# Minibinder design review: branched-chain amino acid aminotransferase

The target was a branched-chain amino acid aminotransferase from Planococcaceae.

Target sequence: MTTHFEVYSKETDELLHSFTQQDLSKAMSYFNDHLDHYLYVSKPEYQDFRIEGFVLETDDIFRFYNVLIGIYIPKSKMEIVKNEIDSIWNNPDFRYAFTYDANEGVAELNLPLNYLQGFDPTSSIETTIAFVESILKKFASSF

Starting binder sequence: SPEAEQDNVAAFNGLNALRITVIKEPDGDKDDYREKLRRIYEKHPEAIKDPDLRAFYEEVLALINQ

Folding the sequences together gives this model.
Amino acid sequence: MTTHFEVYSKETDELLHSFTQQDLSKAMSYFNDHLDHYLYVSKPEYQDFRIEGFVLETDDIFRFYNVLIGIYIPKSKMEIVKNEIDSIWNNPDFRYAFTYDANEGVAELNLPLNYLQGFDPTSSIETTIAFVESILKKFASSF
Amino acid sequence: SPEAEQDNVAAFNGLNALRITVIKEPDGDKDDYREKLRRIYEKHPEAIKDPDLRAFYEEVLALINQ
């Protein structure tokens, strides 16, 4: 219904606070300074991408910037998403996870951004959200 | 299972990242390397069940201990 930028504790999954516009202007390195937090991003227009929202976080051991997304598509349409990611995947030594939950009817994507063509790890959180949204738009154009 | 596949991918990436680090800095802090190795399975517990990942884990541990 509304746009949300919600910060949660990884340990408890409790809402801690919401990001202001000033928070969104911070660099992605914010997540390196708050390894126990994740950002949940949701917007009404995400229905057009067949998602409710996505999670941004940093891996606390190796500091990959990760996106976690549930995509409400049939299992047969997962290949669309795989093809789009593979076309911009920049490192054959690493992997992303993409699995189907038949009980929930959702395809679960765990995507390290560091290995995607066009990702800039020095950019703002806001710019990174826009980068993720550009990828989601490409998926949706082929649904 | 989907949960196991998610854990397996994350553990694979962690193991490969650690292997690359150890190769670049073989005289680095070996206690830190072993702690990172231990934490991979702590974070991704379903990966312990995959025999190929267990073999990879042992390979990285052997590199650390050289």
């Amino acid at each position: 219904m509304t746009t949300h930028f919600e910060v949660y504790s990884k340990e408890t999954d409790e809402l801690l606070h919401s990001f202001t516009q000033q928070d969104l202007s911070k660099a992605m390195s914010y997540f390196n300074d708050h390894l126990d937090h994740y950002l949940y991003v949701s917007k009404p227009e995400y229905q057009d991408f067949r998602i409710e929202g996505f999670v941004l976080e940093t891996d606390d051991i190796f500091r990959f910037y990760n996106v976690l997304i549930g995509i409400y598509i049939p299992k047969s349409k997962m290949e669309i998403v795989k093809n789009e990611i593979d076309s911009i995947w920049n490192n054959p030594d690493f992997r992303y996870a993409f699995t189907y939950d038949a009980n929930e009817g959702v395809a679960e994507l765990n995507l390290p951004l560091n290995y995607l063509q066009g990702f800039d790890p020095t950019s703002s959180i806001e710019t990174t959200i826009a980068f993720v949204e550009s990828i989601l738009k490409k998926f949706a154009s082929s649904f | 299972s989907p949960e196991a596949e998610q854990d397996n991918v994350a553990a694979f990436n962690g193991l490969n990242a650690l292997r690359i680090t150890v190769i670049k800095e073989p005289d680095g802090d070996k206690d830190d390397y072993r702690e990172k190795l231990r934490r991979i399975y702590e974070k991704h517990p379903e990966a312990i069940k995959d025999p190929d990942l267990r073999a990879f884990y042992e390979e990285v541990l052997a590199l650390i201990n050289q």

Nothing was measured here: all structures and effects on binding came from computational prediction.

## Helix 1 and positions elsewhere in the binder

The first candidate, the Gln6Glu/Phe12Tyr/Gly14Pro/Ala17Ile variant of the binder, was predicted to lose much of its affinity. It could not be placed reliably on the target. In the starting design, binder Gln6 had hydrogen-bonded to target Thr99 and the backbone of Glu108, while binder Phe12 rested on target Arg95. Binder Gly14 grazed target Phe62, and binder Ala17 sat against target Phe62 and Phe94. Glutamate lacks glutamine's hydrogen-bond donor, proline disrupts a helix, and isoleucine needs more room than alanine, so there were several plausible causes. The starting design remained the incumbent.

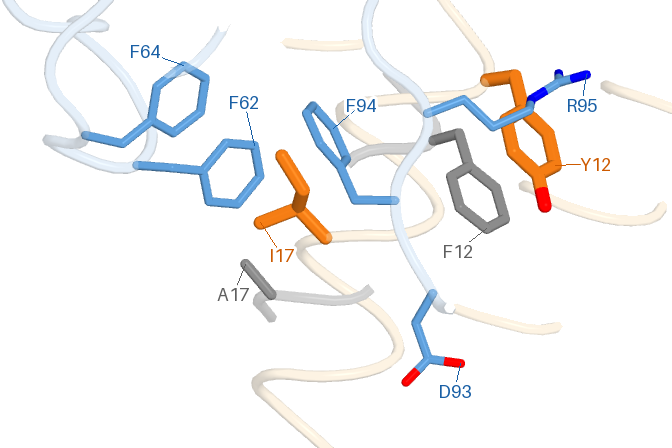
Ala17Ile and Phe12Tyr near target Phe62, Phe94 and Arg95, with old side chains in gray, new ones in orange and target residues in blue. Dashes in these pictures mark polar contacts in a single prediction; only those that persist from model to model count as bonds in the text.

In the Ile23Leu/Phe56Met variant, the binder's predicted hold on the target was stronger. Neither position, one in helix 1 and the other in helix 4, touched the target consistently before or after, so the contacts did not explain the gain. Leucine favors a helix more than isoleucine does, and flexible methionine may have suited the binder's own packing. Both swaps were carried forward in the new incumbent.

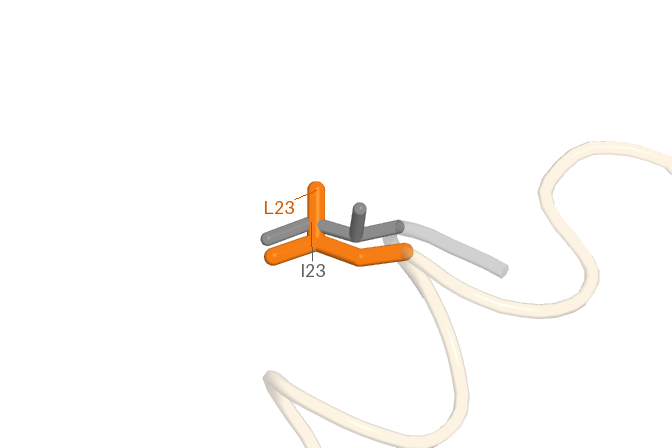
Ile23Leu, with no target residue close enough to be drawn.

The Asn16Tyr/Lys43His variant probably bound less strongly, according to the model. In helix 1, binder Asn16 had hydrogen-bonded to the backbone of target Asp93. Tyrosine lay against target Asp93 and Phe94 and still bonded to Asp93, though no longer to its backbone. In helix 2, binder Lys43 had formed salt bridges with target Asp59 and Asp60. Histidine, shorter and mostly uncharged, kept the packing on target Ile61 but offered only a hydrogen bond to Asp60. Losing either the charge pairing or the backbone bond could have been costly, and the pair was dropped.

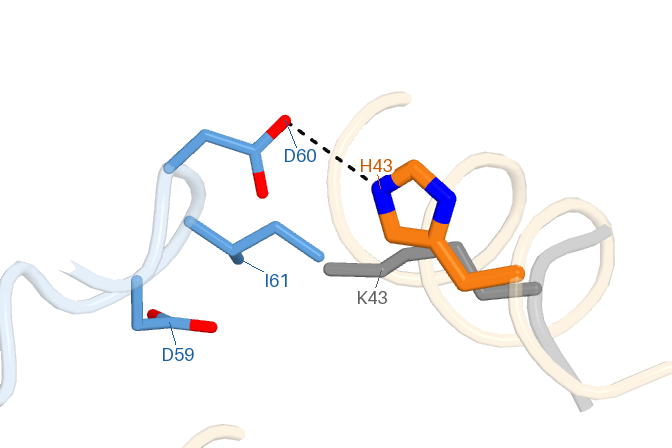
Lys43His beside target Asp59, Asp60 and Ile61.

The Glu5Gln/Phe12Ser variant was predicted to suffer a large loss of affinity, and no dependable binding mode emerged. In the incumbent, binder Glu5 leaned on target Thr99 and binder Phe12 on target Arg95. Glutamine preserved the size of glutamate while removing its charge, whereas serine removed a whole aromatic ring. The ring looked the likelier loss, but this candidate could not separate the two, and neither was kept.

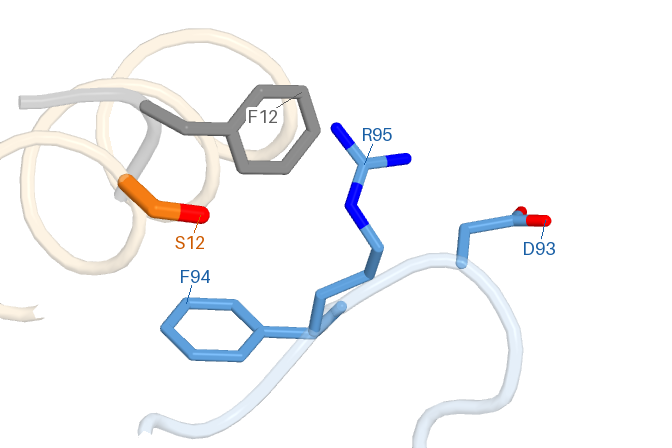
Phe12Ser beside target Asp93, Phe94 and Arg95.

## Helix 2 and the target's Asp60–Phe62 loop

In the Lys36Pro/Ile40Ala variant, the binder's modelled hold was far weaker. The long side chain of binder Lys36 had lain across target Ile61 and Phe62, which proline only brushed. At binder position 40, alanine still met target Phe62, but with less nonpolar surface than isoleucine. Thinner coverage of this hydrophobic loop, a proline distorting helix 2, or both may have been responsible. The incumbent stood.

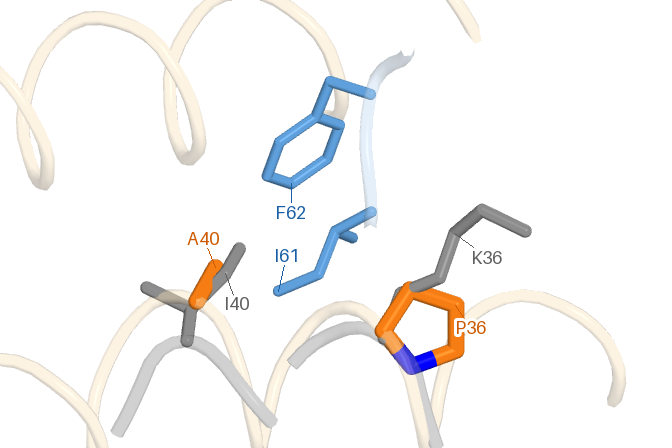
Lys36Pro and Ile40Ala facing target Ile61 and Phe62.

The Arg39Pro candidate probably bound far less strongly, as the prediction found no settled position for it. Binder Arg39 had made a salt bridge with target Asp60 and packed against Ile61, serving both the acidic and the greasy parts of the loop. Proline has neither the charge nor the reach, and it lacks the backbone NH that a helix needs. The swap was rejected, although it could not show whether the side chain or the intact helix mattered more.

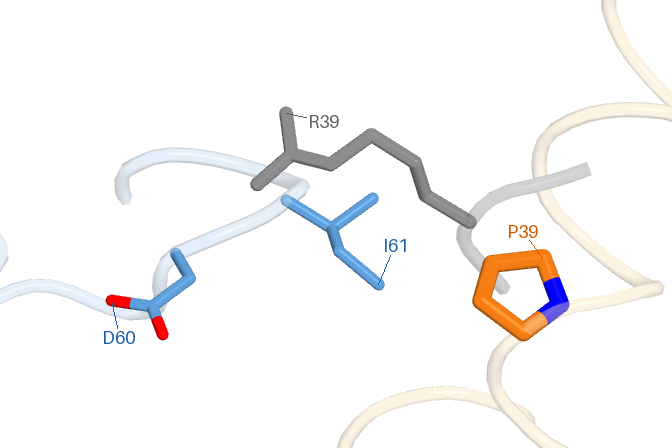
Arg39Pro next to target Asp60 and Ile61.

## Helix 1 along the target's Asp93–Arg95 loop

The Asn13Tyr variant lost affinity heavily in the prediction and had no trustworthy pose. Binder Asn13 had nestled against target Phe94 while hydrogen-bonding to the backbone of Arg95. A small amide suits such a close approach to a main chain. Tyrosine was probably too bulky, with its hydroxyl too far out to replace the bond. Asparagine stayed.

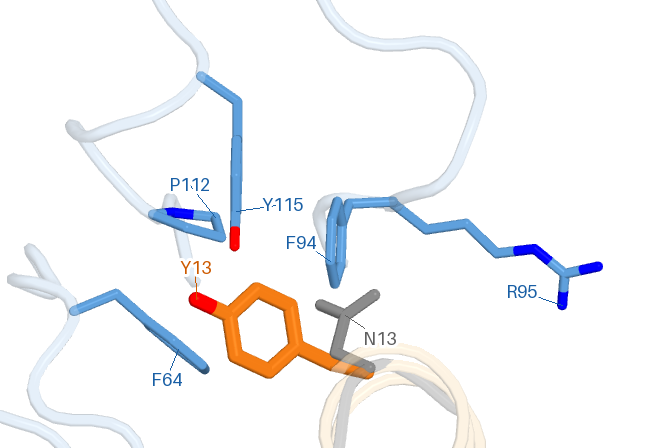
Asn13Tyr laid onto the incumbent's pose, with target Phe64, Phe94, Arg95, Pro112 and Tyr115.

In the Asn16Gln variant, the binder's computed hold on the target was stronger. Glutamine kept asparagine's hydrogen bond to the backbone of target Asp93 and, being one methylene longer, also packed against target Asp93 and Phe94. Tyrosine had reached the same residues without keeping the backbone bond, which suggested that the useful combination was extra reach with the amide preserved. Asn16Gln joined the incumbent.

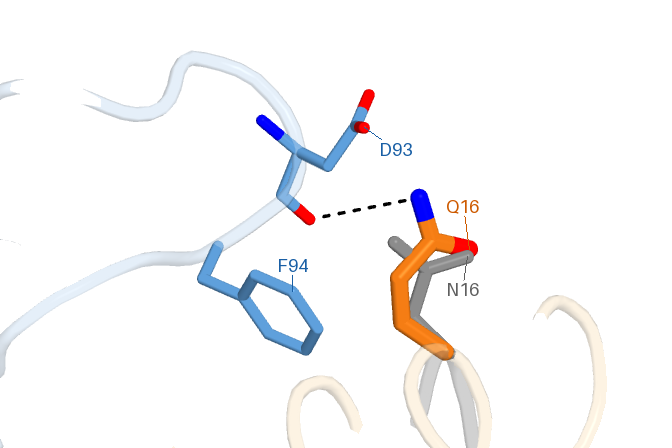
Asn16Gln alongside target Asp93 and Phe94.

The Phe12Asn variant was expected to bind much less strongly. Asparagine still touched target Arg95 and even added a hydrogen bond to the backbone of target Asp93. Elsewhere, however, binder Gln6, Gln16 and Arg39 lost their bonds to the backbones of target Glu108, Asp93 and Asp60, respectively. A broad ring lying against the arginine may have steadied the whole binder in a way that a small polar group could not. This swap, made alone, showed that Phe12 mattered, and it was not adopted.

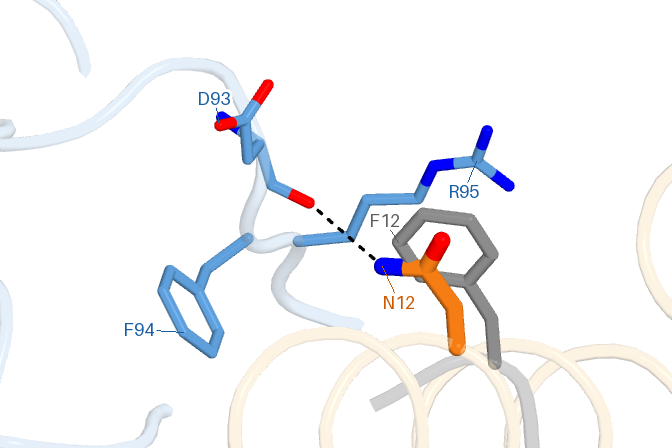
Phe12Asn near target Asp93, Phe94 and Arg95.

## The outside of helix 2 and the contact face of helix 1

The Glu35Asp variant was predicted to keep about the same affinity. Binder position 35, in helix 2, made no lasting contact with the target as either residue. Shortening the side chain while keeping its charge apparently mattered little, and the incumbent was retained.

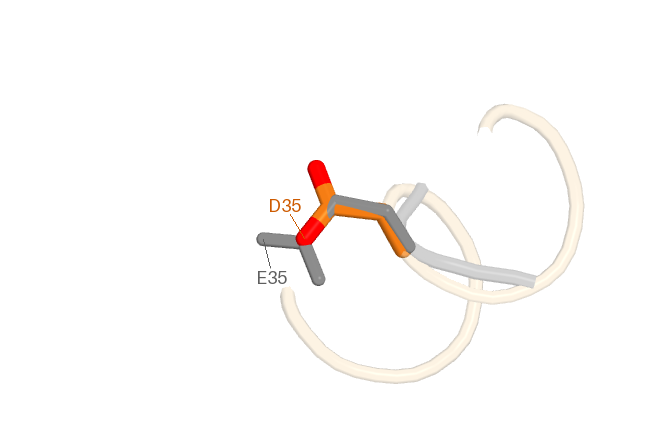
Glu35Asp, with no target residue within drawing distance.

In the Glu5Tyr/Gln6Phe/Gly14Leu/Glu35Asp variant, the binder's predicted hold was essentially unchanged. Its pose, however, shifted. Binder position 5 moved from target Thr99 to Val106 and Glu108. Binder Phe6 gave up glutamine's hydrogen bonds and settled against target Val55, Leu68, Ile69 and Gly70. Binder Leu14 reached target Asp59, Ile61 and Phe62, where glycine had only skimmed Phe62, and binder Asp35 stayed out of contact. Meanwhile, binder Val9 left target Arg95 and Tyr96, and binder Phe12 left Arg95. New hydrophobic packing seemed to offset what was surrendered, and none of the swaps was adopted from this candidate.

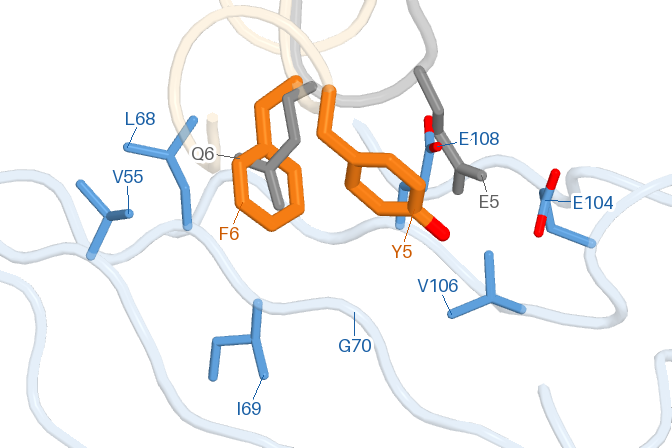
Gln6Phe and Glu5Tyr, with the old binder laid onto the new pose, near target Val55, Leu68, Ile69, Gly70, Val106 and Glu108.

The Pro2Gln/Asn13Val/Ala17Met/Arg39Tyr variant probably bound far less strongly, and the model could not seat it with confidence. Binder Pro2 had been only marginally in touch with target Thr99 and Tyr100, but the other positions were more involved. Valine could not supply the side-chain bond from binder Asn13 to the target Arg95 backbone. Methionine added bulk where binder Ala17 fitted against target Phe62, Phe64 and Phe94, and tyrosine removed the charge that paired binder Arg39 with target Asp60. Any of these might have contributed, and all were discarded.

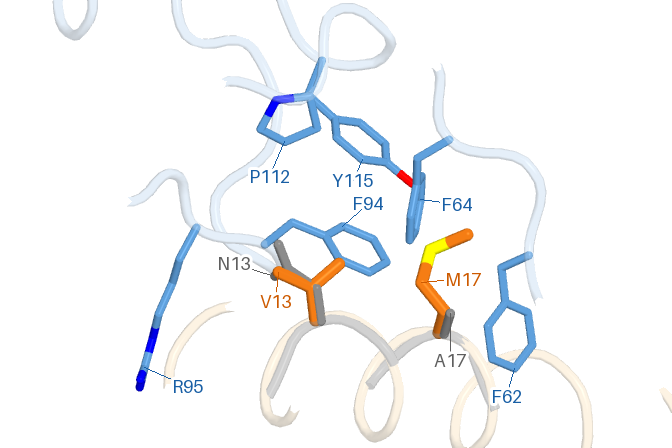
Ala17Met and Asn13Val laid onto the incumbent's pose, with target Phe62, Phe64, Phe94, Arg95 and Pro112.

The Gln6Tyr/Ala17Val variant showed a large predicted drop in affinity. Binder Tyr6 exchanged glutamine's bonds to target Thr99 and the Glu108 backbone for a bond to target Glu57 and packing on Leu68. Binder Val17 touched the same target phenylalanines as alanine had. Binder Val9 lost target Arg95 and Tyr96, while binder Glu5 left target Thr99 and came near the like-charged Asp101. Helix 1 appeared to have been displaced, whether by the ring at position 6, the branched side chain at 17 or both. The incumbent did not change.

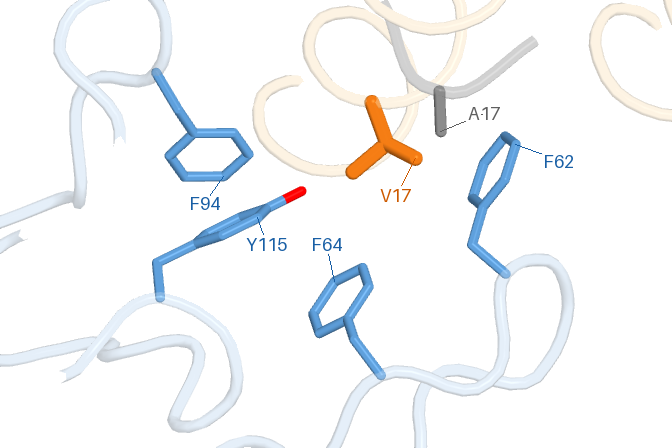
Ala17Val among target Phe62, Phe64, Phe94 and Tyr115.

## The rim of the interface and the target's aromatic patch

In the Asn8Gln/Arg34Ala variant, the binder's modelled hold stayed about the same. Neither position, in helices 1 and 2 respectively, engaged the target steadily before or after. Packing of binder Ala17 on target Phe64 and of binder Lys43 on target Ile61 disappeared without evident cost. The candidate did not replace the incumbent.

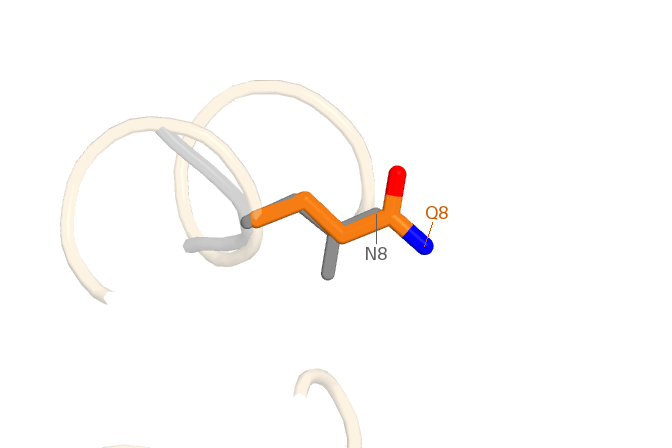
Asn8Gln, with no target residue near enough to appear.

The Ile20Leu variant probably bound about as strongly as the incumbent in the model. Binder Ile20, in helix 1, had rested on target Phe94, and leucine kept that contact while also touching target Asp93. Either aliphatic shape seemed adequate for covering the ring, and isoleucine was retained.

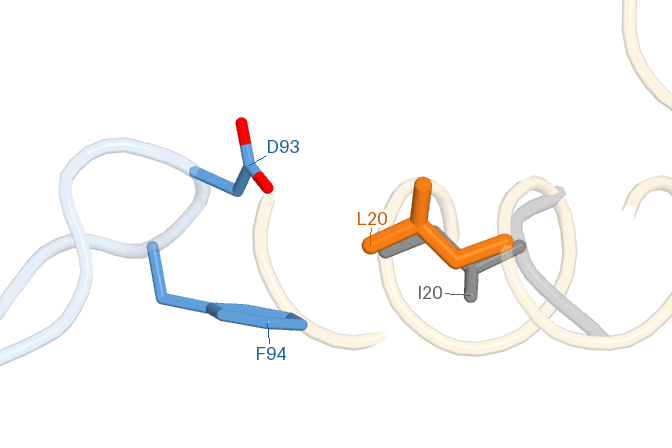
Ile20Leu against target Asp93 and Phe94.

The Gly14Leu/Arg34Ala/Glu35Asp/Glu58Asp variant was predicted to gain affinity. Binder Leu14 packed against target Ile61, Phe62 and Phe64, a hydrophobic patch that glycine had left largely uncovered. The other swaps, in helices 2 and 4, had no steady contacts. Helix 2 also adjusted: binder Ile40 moved from target Phe62 to Ile61, and the salt bridges from binder Arg39 to target Asp60 and binder Lys43 to target Asp59 were lost. Leu14 offered the most direct explanation, since Glu35Asp and Arg34Ala had appeared in neutral candidates. So had Leu14, however, albeit in a shifted pose, and it was never tested alone. All four swaps were carried forward.

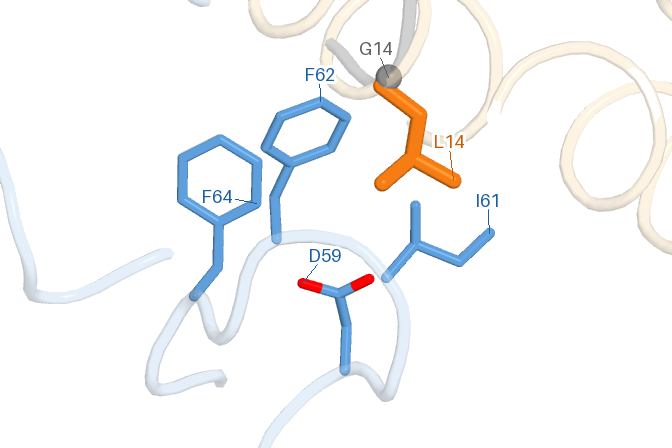
Gly14Leu beside target Asp59, Ile61, Phe62 and Phe64.

## The whole interface

The best design overall carried Gly14Leu/Asn16Gln/Ile23Leu/Arg34Ala/Glu35Asp/Phe56Met/Glu58Asp. It was predicted to bind far more strongly than the starting design, with a confidently modelled interface.

Final binder sequence: SPEAEQDNVAAFNLLQALRITVLKEPDGDKDDYADKLRRIYEKHPEAIKDPDLRAMYDEVLALINQ

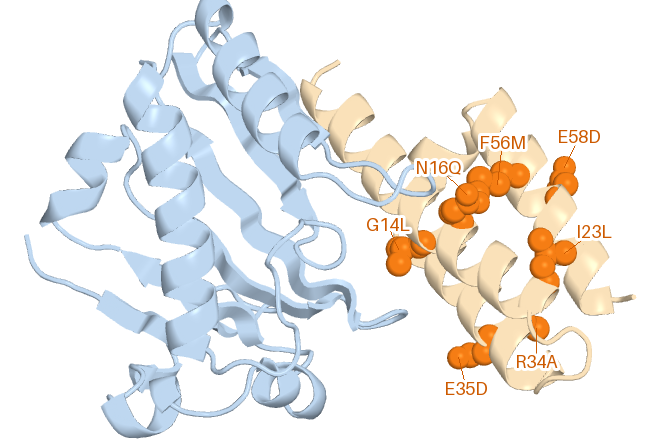
The final complex, with the target in pale blue, the binder in pale orange and side chains that differ from the start as orange spheres.

The predictions favored nonpolar coverage of target Ile61, Phe62, Phe64 and Phe94, supplied by binder Leu14, Ala17, Leu18, Ile20, Ile40 and the stem of Lys36. Position 20 accepted leucine or isoleucine. Position 17 was best left small, although larger residues were only tried alongside other swaps.

Along the target's Asp93–Ala97 stretch and neighboring strands, the predictions favored amides that could bond to backbone: binder Gln16 to target Asp93, binder Asn13 to target Arg95 and binder Gln6 to target Glu108. Binder Val9 packed on this stretch, and binder Phe12 provided an aromatic face against target Arg95 that asparagine could not replace. Near target Asp60, long basic residues at binder positions 39 and 43 were preferred, though not every salt bridge was needed.

The predictions argued against prolines within the contacting helices, a bulky ring at binder position 13 and small polar residues at 12. Aromatic residues at position 6 came with rearranged contacts and no net benefit. Added contacts tended to pay off in the model when the existing backbone hydrogen bonds survived.